The target is a winged helix DNA-binding domain-containing protein from Actinomycetes, and the binder is an antibody Fv, with each chain numbered sequentially as shown.

Target: MAEKPRKGPGEEEGRAGSETWAAKPADLAGMGASAASEVDIDPVIHAQARLRIMATLAAVPVGDELHFPRLRELLDMTAGNLSTHLSKLEGAGYVQQNKTYAGRSPATFLALTPEGRVAFERYVRNLRSLLDA
Starting VH and VL: VH: EVQLQESGPSLVKPSQTLSLTCSVTGDSDDFLAWSWIRKFPGNKLEYMGYIGPGGYTDYHPSLKSRISITRDTSKNQYYLQLNSVTTEDTATYYCASLAGSVWGAGTTVTVSS VL: DIVLTQSPATLSVTPGDSVSLSCRASQSISRSLHWYQQKSHESPRLLIKYATNLMSGIPSRFSGSGSGTDFTLSINSVETEDFGMYFCQQSYTVLRTFGGGTKLEIK

The predicted pose of the binder on its target:
Amino acid sequence: MAEKPRKGPGEEEGRAGSETWAAKPADLAGMGASAASEVDIDPVIHAQARLRIMATLAAVPVGDELHFPRLRELLDMTAGNLSTHLSKLEGAGYVQQNKTYAGRSPATFLALTPEGRVAFERYVRNLRSLLDA
Amino acid sequence: EVQLQESGPSLVKPSQTLSLTCSVTGDSDDFLAWSWIRKFPGNKLEYMGYIGPGGYTDYHPSLKSRISITRDTSKNQYYLQLNSVTTEDTATYYCASLAGSVWGAGTTVTVSS
Amino acid sequence: DIVLTQSPATLSVTPGDSVSLSCRASQSISRSLHWYQQKSHESPRLLIKYATNLMSGIPSRFSGSGSGTDFTLSINSVETEDFGMYFCQQSYTVLRTFGGGTKLEIK
């Protein structure tokens, strides 16, 4: 049952001081203004299906990938619904799809991009800030 | 399908601000993040920065003090502003989808007195 | 910055030759390496993403290999349309960087 994520395209390993985490300090410093509010909530992530996808992929260790059928199973989505949302996330630059083979069968493996991981962390931080008010 | 077109001045004087527009036409619903890249004389490419679907931007560290990337989603346009230009900013400027699958034709900007 | 070093700077070949272009990263970038072709007066064209994934519409004579720090773009039986500049680009960090390029020219 528990299909293990396979190694995928390298994700930056939790470099907390990396420029990707702090890539937009001005947005954080500007919270509290209307203009800063407009850029704080990511509309691609702020949708039930895509938030669940992002959260699930964020739990995959950096450097690993998750097989499409496993992701579908974890989210309890149809293949078509999942594929549609993954395409939107890929268009935003948040998810990478590695189309390859598992044995002799075509296979698709998923992971967050560096941009996607930073965007998800920002989304979570902004949401927590609003809820703590 | 989707087409990108850069527009703006071809000549800018030193110390002025370079402003370029990327106009996106066609079926662009699947492209939600956009980047600016420039090519210097001598064939060197530099990634300048991007803007994502939430308006989040990230910039090349050497440009952070003088670059701004903005958008008008109602016009499907993306803007580059580069302040305080010098002759070293002479380049061909491209807009592209973040993944690099679609590029504009490029616009050459010369910075000269 | 992650520095990408491409070699050779220029590669002169006869159509029909098979060639390999090298890209070396200053640190491990796993498979987050992409290859572009740029011909004179054209925009860059993405050939291969994530080291090995050939883009739709790109001839099968192109292939990519490598991971970590050492990457190779291979062209089996170079055709006249293949001459031009080739760039590698990493997306391992949000700050994307390009290699200096390899010029593939007719001998």

Nothing here was measured in the laboratory: the structures and the effects on binding are all computational predictions.

The first mutant was VL R31M/Y92S. Its predicted binding was essentially unchanged, so the starting design remained the running best. Arg31, in CDR-L1, had formed a salt bridge with target Glu65 and packed against target Asn98, whereas Met31 held no steady contact. In CDR-L3, Tyr92 and Ser92 alike only grazed target Pro114. The pose shifted: VL Asn53 gained a hydrogen bond to the backbone of target Lys99, while VL Tyr50 lost one to target Gln96. A lost salt bridge would normally cost something, so the contacts do not fully explain the tie.

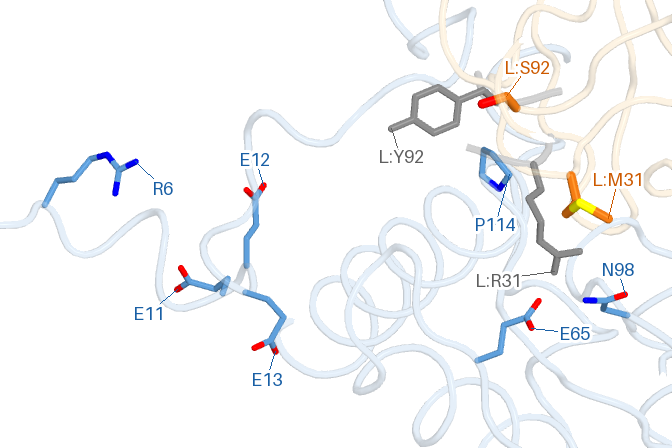
Close-up of VL R31M/Y92S, old side chains gray and new ones orange, with target residues including Arg6, Glu65, Asn98 and Pro114 in blue. Throughout, dashed lines are the polar contacts of just the one model drawn; the discussion ignores those that don't recur across predictions.

The mutant VH L32N/VL R96N was inferior to the starting design by the score and was not carried forward. Leu32, in CDR-H1, had packed on target Lys88, Gly91 and Ala92 and shared a backbone-to-backbone hydrogen bond with Gly91. Arg96, in CDR-L3, had formed a salt bridge with target Glu115. The mutant's own pose was too uncertain to read. One plausible reason for the drop is that Asn96, being neutral, cannot replace that salt bridge, though the two substitutions were not separated.

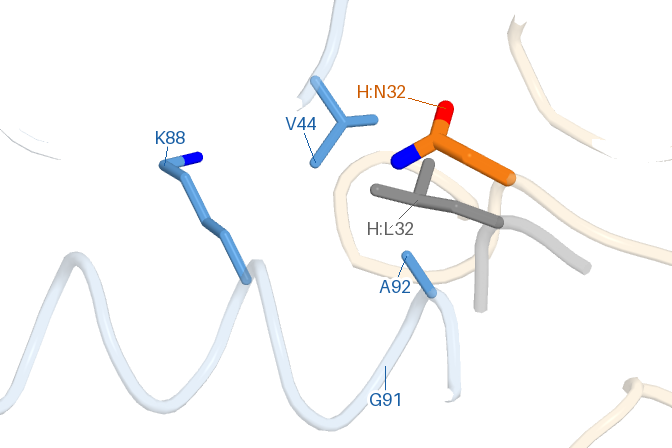
Close-up of VH L32N with target Val44, Lys88, Gly91 and Ala92.

With VH D30G/VL S91N, predicted affinity rose, and this mutant became the running best. In CDR-H1, Asp30 and Gly30 both made only a glancing contact with target Gly91. In CDR-L3, Ser91 had merely brushed target Pro114, while Asn91 packed against it and hydrogen-bonded to target Glu115. The pose shifted, and VL Tyr50 lost its hydrogen bond to target Gln96. The larger, amide-bearing Asn91 probably helped, but the contribution of D30G is unknown.

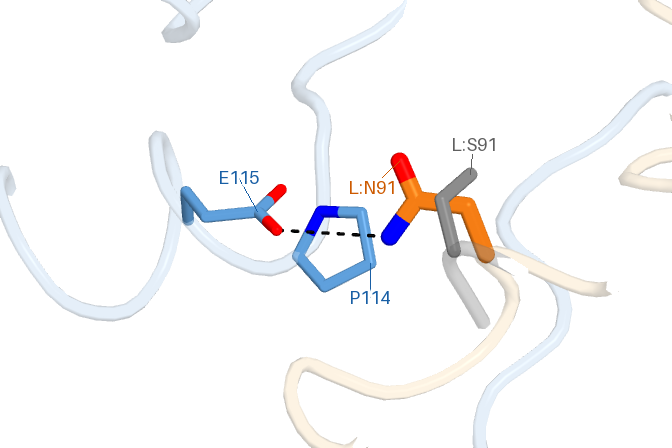
Close-up of VL S91N with target Pro114 and Glu115.

VL R31Q/T93N was expected to reduce affinity relative to the new running best, which stayed in place. Arg31 had a salt bridge with target Glu65 and a hydrogen bond to target Asn98, despite the like charge of target Arg6 nearby. Gln31 kept the hydrogen bond and packed on target Pro9, but a neutral side chain cannot form the salt bridge, which may account for the loss. Residue 93, in CDR-L3, only skimmed target Pro114 as Thr or Asn. Elsewhere, VL Asn53 gained contacts with target Lys99, including a hydrogen bond to its backbone, while VL Asn91 lost its hydrogen bond to target Glu115.

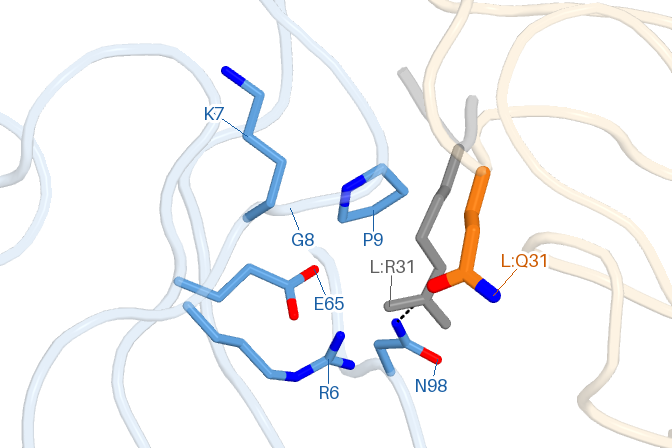
Close-up of VL R31Q with target Arg6, Lys7, Gly8, Pro9, Glu65 and Asn98.

In the mutant VL R31M/N53V/Y92R, the modelled interface deteriorated, and the running best was kept. Met31 again had no steady contact. In CDR-L2, Asn53 had packed on target Asn98 and hydrogen-bonded to it; Val53 kept only the packing, as expected of a nonpolar side chain. Arg92 touched target Val62, Gly63 and Pro114 lightly, much as Tyr92 had touched its own neighbors. New hydrogen bonds from VL Lys49 to the backbone of target Gln97 and from VL Tyr50 to target Gln96 did not make up the difference.

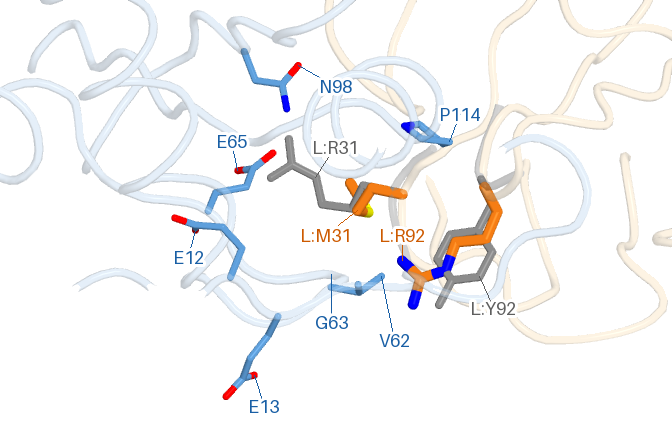
Close-up of VL R31M/Y92R with target residues including Glu65, Val62, Gly63, Asn98 and Pro114.

For VL S32Y/Y92F, predicted binding was reduced, and the running best did not change. Ser32, in CDR-L1, had no steady target contact, whereas Tyr32 packed on target Pro114 and hydrogen-bonded to the backbone of target Leu112. Phe92 retained light touches on target Val62 and Pro114. The pose shifted, and the contacts, which look richer on paper, do not explain the result.

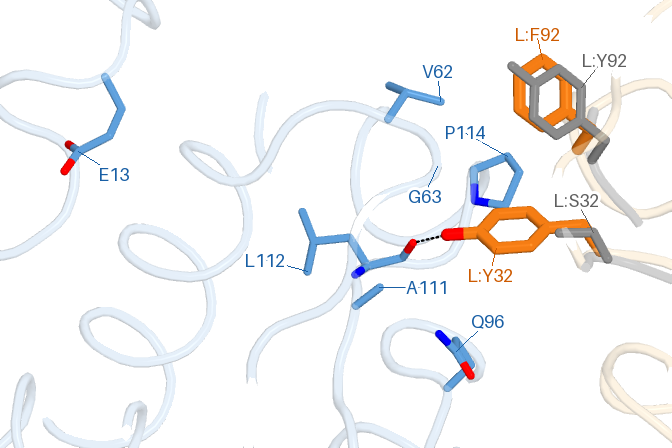
Close-up of VL S32Y/Y92F with target residues including Val62, Gln96, Leu112 and Pro114.

VL N91S/Y92G/V94P, all in CDR-L3, also scored below the running best, which was retained. Ser91 lost the packing on target Pro114 and the hydrogen bond to target Glu115, leaving only slight touches. Gly92 grazed Pro114. Pro94 still packed on Pro114 but no longer on target Gly17, which Val94 had reached. The shorter side chain at position 91 may be part of the reason, though three substitutions changed together.

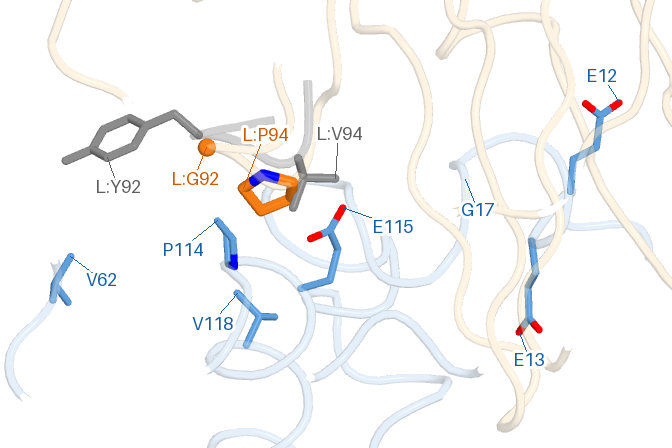
Close-up of VL Y92G/V94P with target residues including Gly17, Val62, Pro114, Glu115 and Val118.

The mutant VH D58P/VL R31Y/N53K was far inferior by the score, so the running best stood. Asp58, in CDR-H2, had packed on target Trp21; VL Arg31 had paired with target Glu65, and VL Asn53 had hydrogen-bonded to target Asn98. No reliable pose was available for the mutant. Tyr31 is neutral and could not restore the pairing with Glu65, which may have contributed.

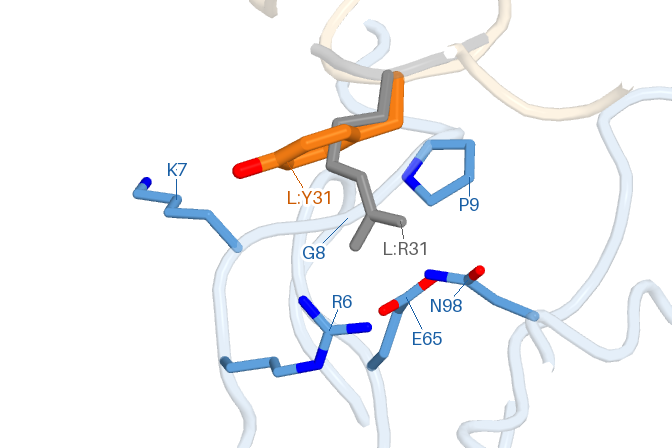
VL R31Y laid onto the earlier design's pose, with target Arg6, Lys7, Gly8, Pro9, Glu65 and Asn98.

VH Y56G/VL V94L was expected to enhance affinity and became the running best. In CDR-H2, Tyr56 had packed on target Trp21 and Arg122, while Gly56 only skimmed Val39 and Arg122. In CDR-L3, Leu94 packed on target Trp21, Pro114, Glu115 and Val118, where Val94 had covered Gly17 and Pro114. The pose shifted: VH Phe31 now packed on target Val44 and Lys88, and VH Pro53 on target Pro43, while VH Leu32 lost its hydrogen bond with Gly91 and both Leu32 and Pro53 left Ala92. Leu94's larger nonpolar surface is a likely factor, but the pair was not separated.

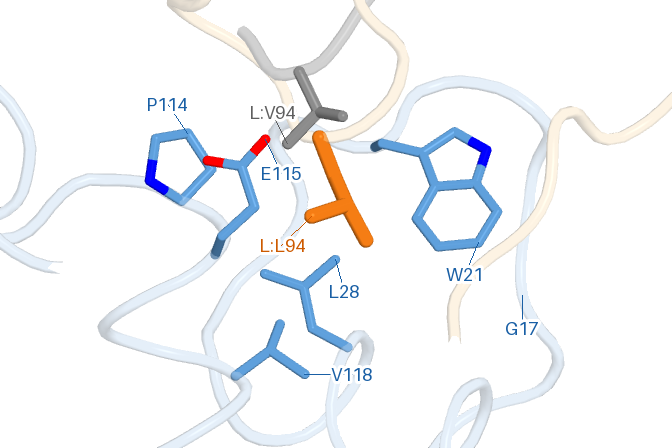
Close-up of VL V94L with target Gly17, Trp21, Leu28, Pro114, Glu115 and Val118.

With VH G54N/VL L94W, predicted affinity fell sharply, and the running best was unchanged. Gly54, in CDR-H2, had shared a backbone-to-backbone hydrogen bond with target Asp40; Asn54 only brushed target Glu121. Trp94 packed on Pro114 alone, and the binder settled in a different pose. Trp may simply be too large for the place Leu94 occupied, but G54N could equally be responsible.

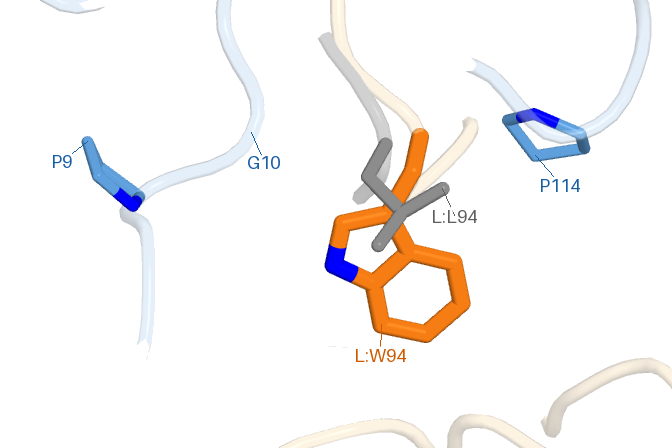
VL L94W, with the old binder laid onto the new pose, near target Pro9, Gly10 and Pro114.

VH P53Y/D58K, both in CDR-H2, brought another large drop in predicted binding and was not carried forward. Pro53 had packed on target Pro43, Val44 and Tyr94, and Asp58 now formed a salt bridge with target Arg122. The mutant's pose could not be trusted. Lys58 would place a positive charge where Asp58 had met a positive Arg122, a likely source of repulsion.

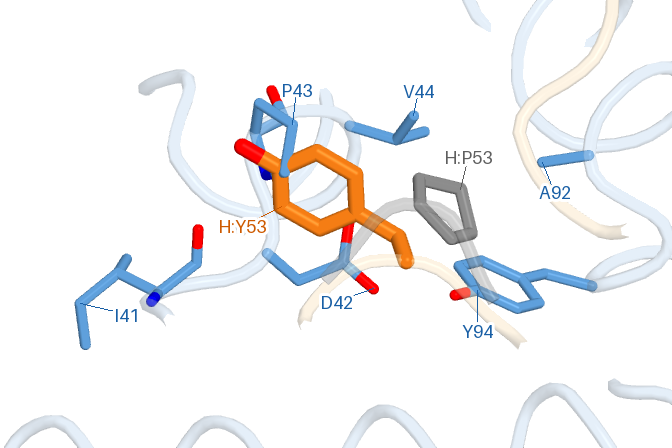
VH P53Y laid onto the earlier design's pose, with target Ile41, Asp42, Pro43, Val44, Ala92 and Tyr94.

The modelled interface was also much poorer for VL Y50V/N53W/L94W, and the running best held. Tyr50, in CDR-L2, had packed on target Gln96 and Gln97, Asn53 had hydrogen-bonded to the backbone of Gln97, and Leu94 had its broad nonpolar contact. No dependable pose emerged. Val50 and Trp53 both lack the polar groups of an Asn or the aromatic ring of a Tyr that they replaced, respectively, but no single change can be blamed.

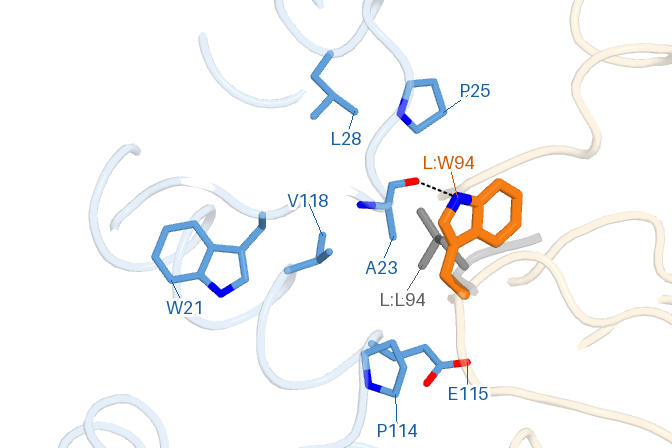
Close-up of VL L94W with target Trp21, Ala23, Pro25, Leu28, Pro114, Glu115 and Val118.

VH F31T/P53A/A99P was superior by the score and took over as the running best. Phe31, in CDR-H1, had packed on target Val44 and Lys88; Thr31 made no steady contact. Ala53 kept Val44 and gained a hydrogen bond from its backbone to target Tyr94, though it gave up the packing on Pro43. In CDR-H3, Ala99 had only touched target Glu90 and Gly91, while Pro99 packed on Gly91 and Gly93. The backbone of VH Gly54 also gained a hydrogen bond to target Asp42. These gains may outweigh the loss of Phe31's contacts, but the three substitutions came together.

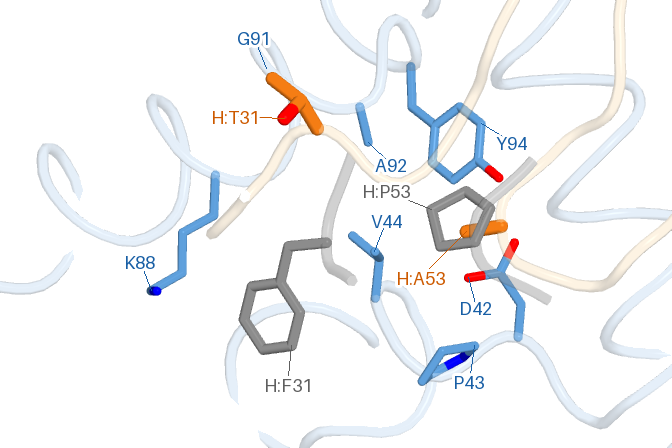
Close-up of VH F31T/P53A with target Asp42, Pro43, Val44, Lys88, Gly91, Ala92 and Tyr94.

For VH G30D/G56I/VL N91S, predicted affinity was far lower, and the running best remained. Residue 30 had no steady contact as Gly or Asp. Ile56 packed on target Ala119 and Arg122, more than Gly56 had done, yet Ser91 lost the hydrogen bond to target Glu115. Also gone were the backbone hydrogen bonds from VH Gly54 to Asp42 and from VH Thr57 to Arg122, and the salt bridge between VH Asp58 and Arg122. The loss of so many polar contacts fits the drop.

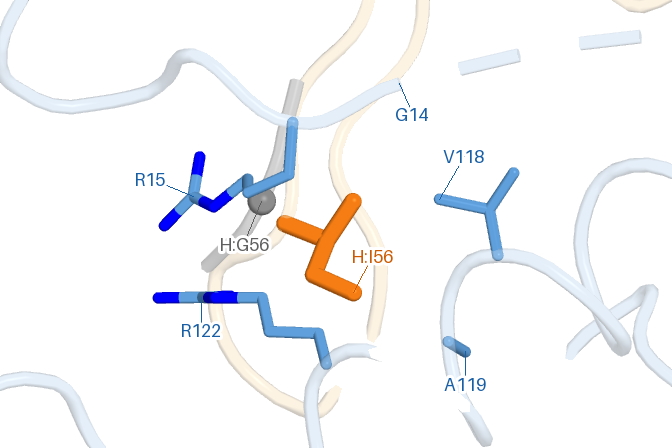
Close-up of VH G56I with target Gly14, Arg15, Val118, Ala119 and Arg122.

The best design overall was therefore the F31T/P53A/A99P mutant, which also carried VH D30G/Y56G and VL S91N/V94L. It was predicted to bind far better than the starting design.

Final VH and VL: VH: EVQLQESGPSLVKPSQTLSLTCSVTGDSDGTLAWSWIRKFPGNKLEYMGYIGAGGGTDYHPSLKSRISITRDTSKNQYYLQLNSVTTEDTATYYCASLPGSVWGAGTTVTVSS VL: DIVLTQSPATLSVTPGDSVSLSCRASQSISRSLHWYQQKSHESPRLLIKYATNLMSGIPSRFSGSGSGTDFTLSINSVETEDFGMYFCQQNYTLLRTFGGGTKLEIK

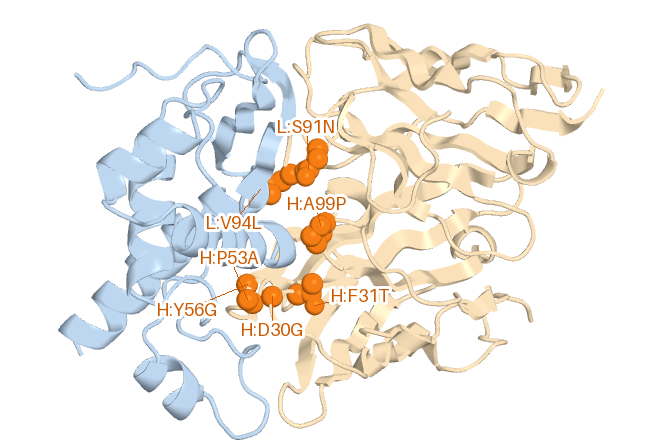
The whole final complex, target pale blue and binder pale orange, with the side chains that differ from the start shown as orange spheres.

The predictions favor a binder that answers this target's charges. Target Glu65, Glu90 and Glu115 are met by VL Arg31, Lys49 and Arg96, and target Arg122 by VH Asp58. Keeping a positive side chain at VL 31 is the safer choice, although one mutant without it scored about the same. At VH 58, both Pro and Lys accompanied large losses, and a positive charge there is best avoided.

At VL 94, a mid-sized nonpolar side chain is favored: Leu accompanied a gain, while Pro and Trp accompanied losses. At VL 91, Asn, which can hydrogen-bond to Glu115, looks better than Ser in every comparison. VL Asn53 is worth keeping, since Val, Lys and Trp all came with losses, as is VL Tyr50, though that rests on one combined mutant.

In CDR-H2, small residues appear to suit the surface: Ala at VH 53 rather than Tyr, and Gly at VH 54 and 56, where backbone hydrogen bonds to the target lie close by. Pro at VH 99 adds packing on Gly91 and Gly93. Extra contacts alone are a poor guide, as Tyr at VL 32 and Ile at VH 56 showed. Because nearly every substitution was tried in company, these remain preferences of the model, not proven rules.